Editing a minibinder against a putative anti-anti-sigma factor from Legionella

Target sequence: MNKVDFKPDVDLTFKSVVEVRAKLYQTLMDDKTNLFTLDLSSVKHCDSAGLALLIEARKLCKKSNKAFEVIGMPAETQALAEFCGVKSILQAV

Starting binder: MSEEERDEFKFLNLVTIISYLLGKRFADELESIAEEFRKMSPRKRKRTVKKYSKRLQKLLKKLNQ

The predicted pose of the binder on its target:
Amino acid sequence: MNKVDFKPDVDLTFKSVVEVRAKLYQTLMDDKTNLFTLDLSSVKHCDSAGLALLIEARKLCKKSNKAFEVIGMPAETQALAEFCGVKSILQAV
Amino acid sequence: MSEEERDEFKFLNLVTIISYLLGKRFADELESIAEEFRKMSPRKRKRTVKKYSKRLQKLLKKLNQ
């Protein structure tokens, strides 16, 4: 099975989430595997709009019977997720 | 960061996440929502943050079902 990774190289913020969401949806819909892995190691900034997009990605994976995995989450993004109470929902299952 | 700034920051993040999970998207800043929050007493601000935190956790439980 080919790995299908989504690896955004732009911020995940109010200003960028519309464009990133469109690319995420296209990648997820084209993916034929049962695991969808997001690599956040190139993301420098993430705000609460970005967190909401990640939660939406998990929701879409569940609807599509795909496992959801986030890797490379930056420390500041992990801290924000914990502060908002959403860290556990974003961890791999 | 002051306690007031921390409560406002958490509130606005919670509102954003909840709204996006419910299908609403923002085109503008959250300034009007922040203005209403800043009119609350410090005690009401803390209750409001806890209320929205619980609301978010309930929505997340539904996502896991």

Every structure here was predicted, and every effect on binding was computed from those models rather than measured.

1. F9->Y + L60->I sent computed binding far below that of the starting design. Binder F9, in helix 1, had rested against target L80 and F83, and binder L60, in helix 3, against target I55 and I89. The variant could not be placed reliably. An added hydroxyl or a branch nearer the backbone may have suited these greasy patches poorly.

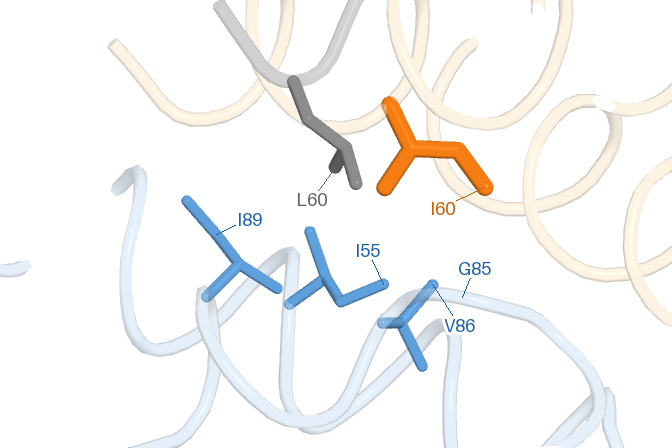
L60->I laid onto the earlier pose, with the old side chain gray, the new one orange, and target I55, G85, V86 and I89 blue. Here and below, any dashes link polar atoms that lie close in one sampled model; the discussion ignores those that don't recur across predictions.

2. F9->Q + L21->I ranked about level with the start, which stayed the running best. Binder Q9 only grazed target F83, while I21 in helix 1 kept leucine's contact with target I55. Binder K10 lost its hydrogen bond to the target backbone, and binder I17 its contact with target S48. The contacts did not explain why these losses cost so little.

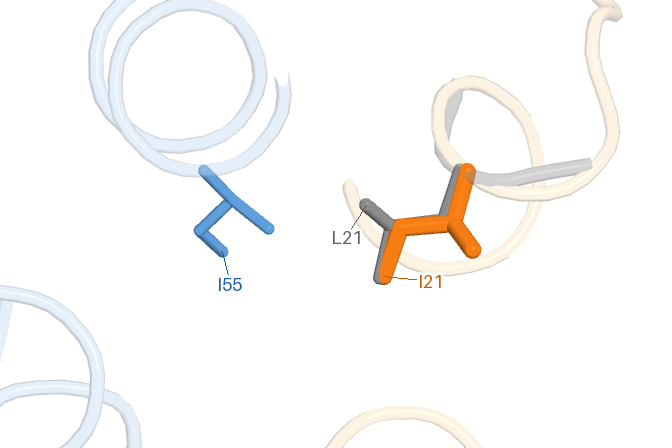
L21->I beside target I55.

3. With K10->A + L21->Q, predicted affinity was far lower. Binder K10, in helix 1, had lain against target F83 and hydrogen-bonded to its backbone, while binder L21 had covered target I55. No dependable pose emerged. Shortening the lysine or putting a polar amide against isoleucine could each have been responsible.

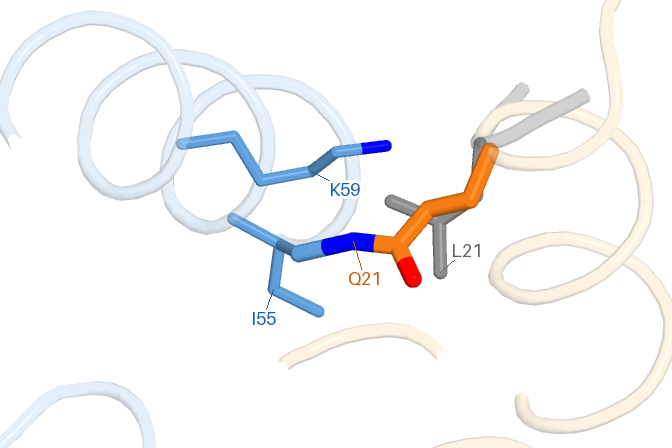
L21->Q near target I55 and K59.

4. N13->S + K50->R ranked higher, and both edits entered the running best. Binder N13, in helix 1, had hydrogen-bonded to target S48 and pressed against S48 and C84, whereas serine only brushed them. Binder position 50, in helix 3, had no lasting target contact either way. Perhaps the smaller serine eased crowding, but this round could not separate the edits.

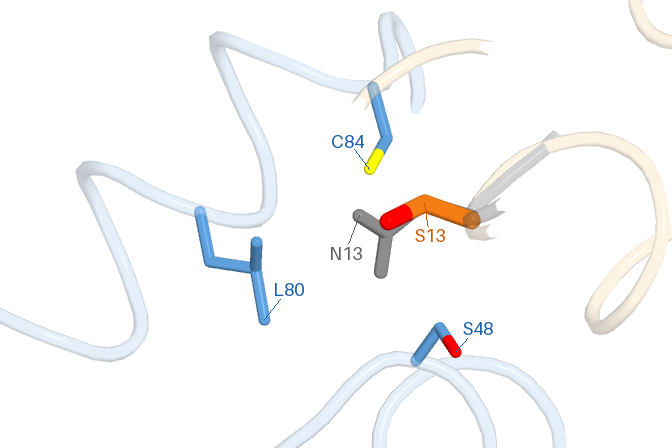
N13->S facing target S48, L80 and C84.

5. Computed binding went down with S13->N + N64->D. Binder N13 regained its hydrogen bond to target S48. At the end of helix 3, D64 kept a backbone hydrogen bond to target K62 and added a salt bridge with target R58. However, binder K10 lost its bond to the backbone of target F83, so the added polar contacts may have come at the expense of fit elsewhere.

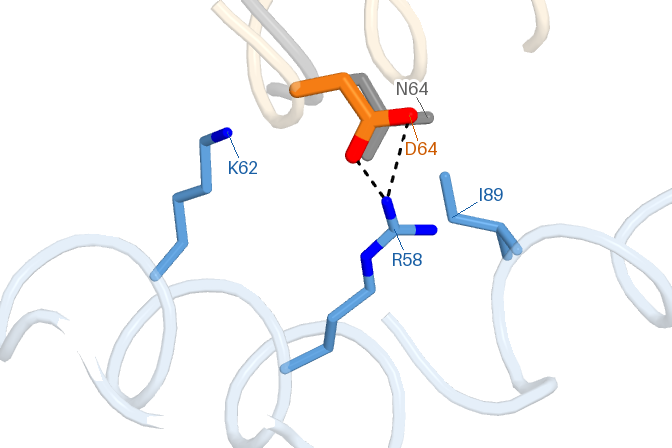
N64->D with target R58, K62 and I89.

6. R25->Y + N64->E ranked far below the running best. Binder R25, in a loop, had lacked a steady partner, and tyrosine there reached target F14, while binder A27 lost its contact with that ring. Binder E64 gave up the backbone hydrogen bond to target K62 and merely skimmed target I55 and K59. Either loss might have outweighed the new aromatic contact.

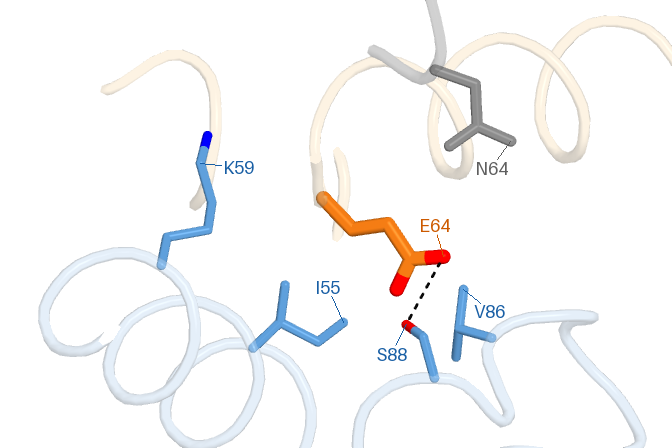
N64->E near target I55, K59, V86 and S88, with the old binder laid onto the new pose.

7. Predicted affinity was much lower for Y20->L + A27->M. In binder helix 1, Y20 had touched target A52, and leucine touched both A49 and A52. In helix 2, methionine met target F14 just as alanine had. These contacts left the drop unexplained, although leucine cannot offer the broad, flat face of an aromatic ring.

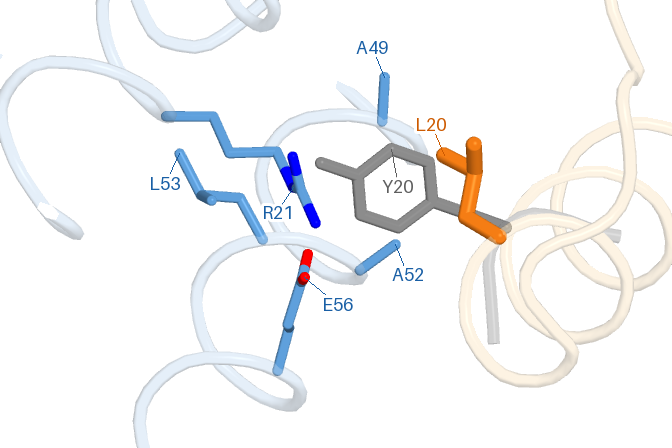
Y20->L among target R21, A49, A52, L53 and E56.

8. L63->V + N64->W brought computed binding down sharply. Binder L63, in helix 3, had leaned on target K59, and the backbone of N64 had bonded to target K62. The variant had no trustworthy pose. Valine may have been too short to reach along the lysine, or tryptophan too bulky for this helix end.

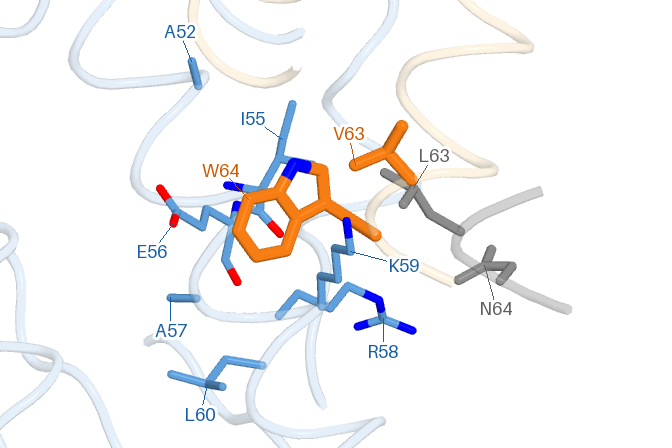
L63->V + N64->W laid onto the earlier pose, near target I55, E56, R58 and K59.

9. The K10->W + L30->V variant ranked far lower. Its placement was uncertain, so only the old contacts offered clues: binder K10 had held target F83, and binder L30, in helix 2, had met target F14. Tryptophan lacks lysine's flexible reach and valine is shorter than leucine, so either contact could have suffered.

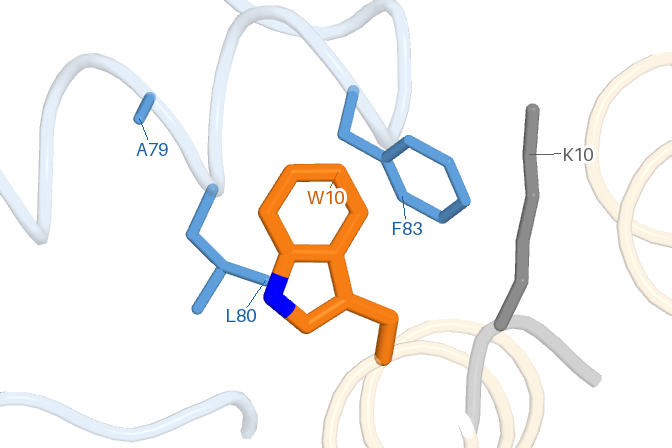
K10->W beside target A79, L80 and F83.

10. S13->N + K24->R gave lower predicted affinity. Binder N13 again hydrogen-bonded to target S48 and sat against S48 and C84, while binder loop position 24 had no stable contact before or after. Asparagine had now lost to serine alongside three different partner edits, suggesting that small size mattered more here than the hydrogen bond.

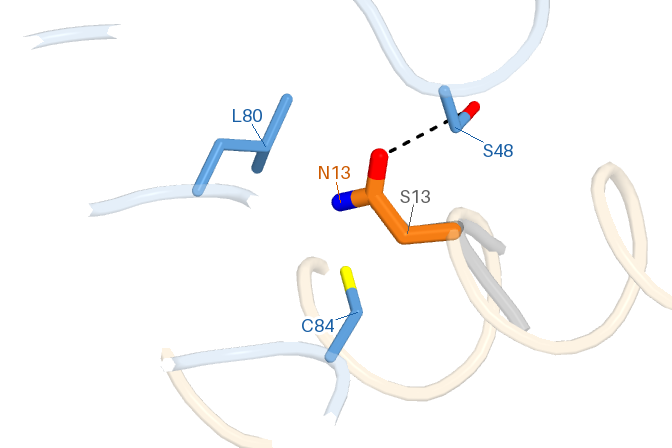
S13->N facing target S48, L80 and C84.

11. K24->R + S32->A left computed binding essentially unchanged, and neither edit was kept. Neither binder position, 24 in the loop or 32 in helix 2, engaged the target steadily with either side chain. The apparent harmlessness of R24 pointed further toward N13 as the cause of the previous round's decline.

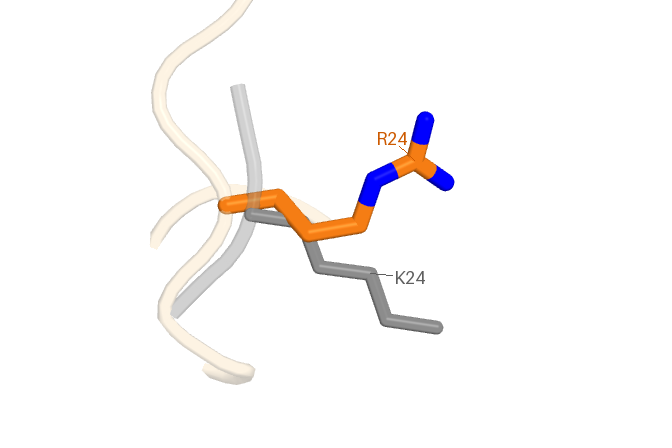
K24->R, with no target residue close enough to be drawn.

12. For R6->F + I17->Y, predicted affinity was far lower. In binder helix 1, R6 had lain along target F83, and I17 had nestled among target S48, L51 and C84. The model found no convincing arrangement for the variant. Tyrosine plausibly overfilled the space that isoleucine occupied, though the ring at position 6 could also have interfered.

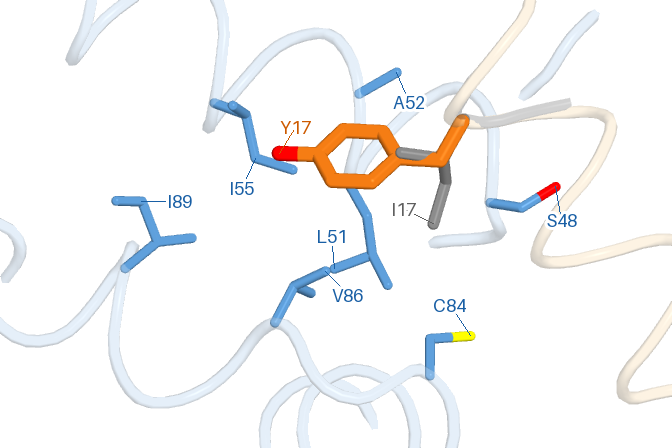
I17->Y laid onto the earlier pose, among target S48, L51, I55, C84 and V86.

13. Computed binding went up with A27->K + L63->I, and this variant became the running best. Binder K27 still contacted target F14, and binder I63 still contacted target K59. Both pairings can put a lysine's hydrocarbon stem against a nonpolar partner, and either may have fitted better. In this model, binder R25 also formed a salt bridge with target E56, which may have contributed.

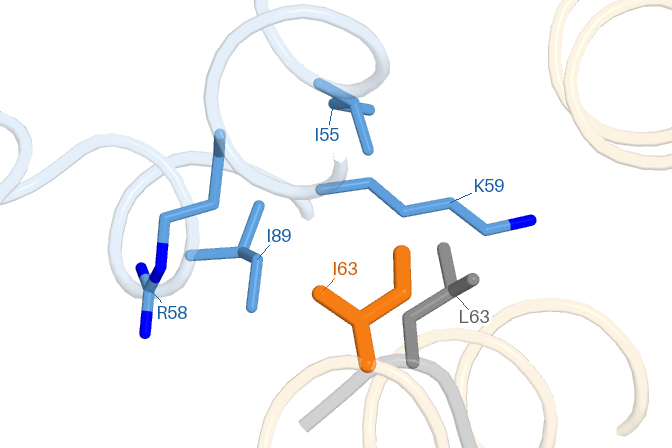
L63->I near target I55, R58, K59 and I89.

14. S13->H + L56->I ranked far below the new running best. Binder H13 hydrogen-bonded to target S48 and contacted S48, L80 and C84, while I56 in helix 3 kept leucine's contact with target V86. Binder L14 gained contact with target C84, but binder R25 lost its salt bridge. The result fitted a preference for a small residue at 13, although the branching of I56 could also have hurt.

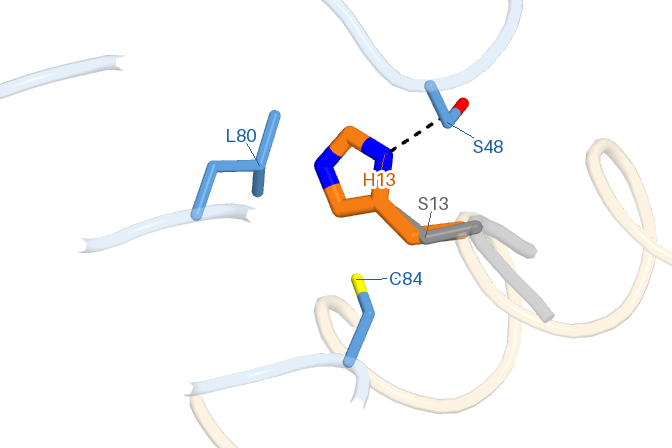
S13->H with target S48, L80 and C84.

15. R6->F + L60->Y drove computed binding steeply down. Binder R6 had flanked target F83, and binder L60 had fitted against target I55 and I89. No reliable pose was found. Tyrosine may have been too large for that aliphatic patch, but F6 had also been present in round 12 and remained a suspect.

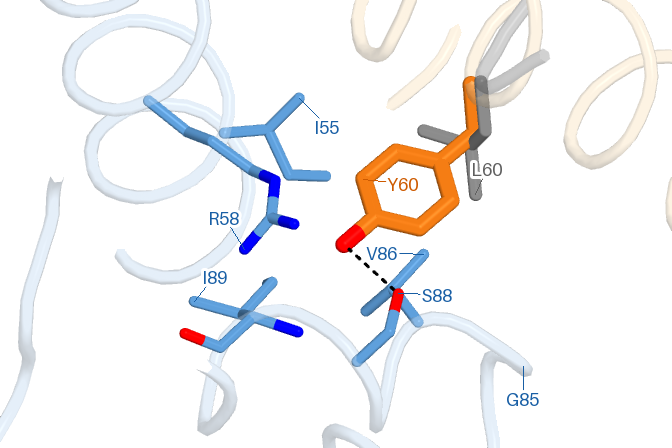
L60->Y near target I55, R58, V86 and I89.

16. With Q57->T + I63->E, predicted affinity was much lower. Binder Q57, in helix 3, had hydrogen-bonded to the backbone of target G85, which the shorter threonine did not do. Binder E63 still lay against target K59 but formed no salt bridge. Binder L60 lost target I55, and binder R25 left both its partner, target E56, and the like-charged target R21. Together these changes suggested a shift in how the binder sat.

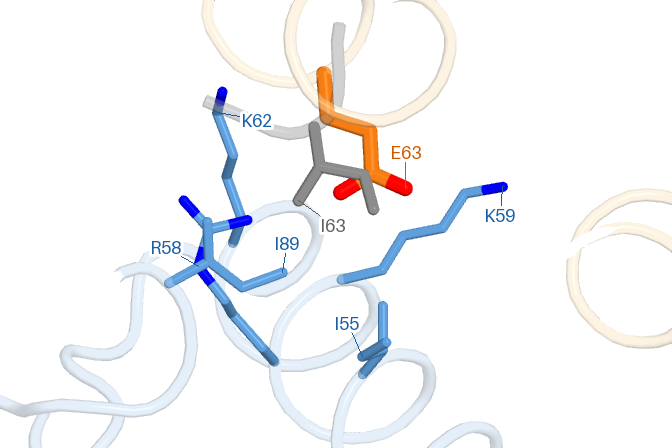
I63->E near target I55, R58, K59 and K62.

The best design overall came from round 13. It carried N13->S + A27->K + K50->R + L63->I and ranked higher than the start, with a confidently predicted interface.

Final binder: MSEEERDEFKFLSLVTIISYLLGKRFKDELESIAEEFRKMSPRKRKRTVRKYSKRLQKLLKKINQ

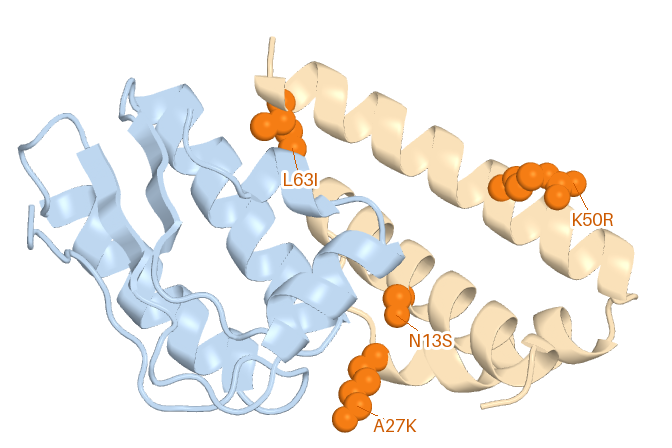
The final complex, with the target pale blue, the binder pale orange, and side chains that differ from the start as orange spheres.

The predictions favored a largely nonpolar binding face with closely matched side-chain sizes. Aliphatic binder residues I17, L21, L56 and L60 covered target L51, I55, C84, V86 and I89. Binder T16, aromatic Y20, K27 and L30 gathered around target F14, while binder R6, F9 and K10 flanked target F83. Small serine was preferred at binder position 13, and the best model had isoleucine at 63 against target K59. Long polar side chains at binder K10 and Q57 reached the target backbone, with binder N64 bonding to target R58 and K62, and binder R25 pairing with target E56.

The predictions disfavored variants with larger residues at binder position 13, aromatic rings at 6, 10, 17, 60 or 64, or acids at 63 or 64. Because edits came in pairs, those warnings remained inferences. An extra hydrogen bond or salt bridge was no guarantee of higher predicted affinity.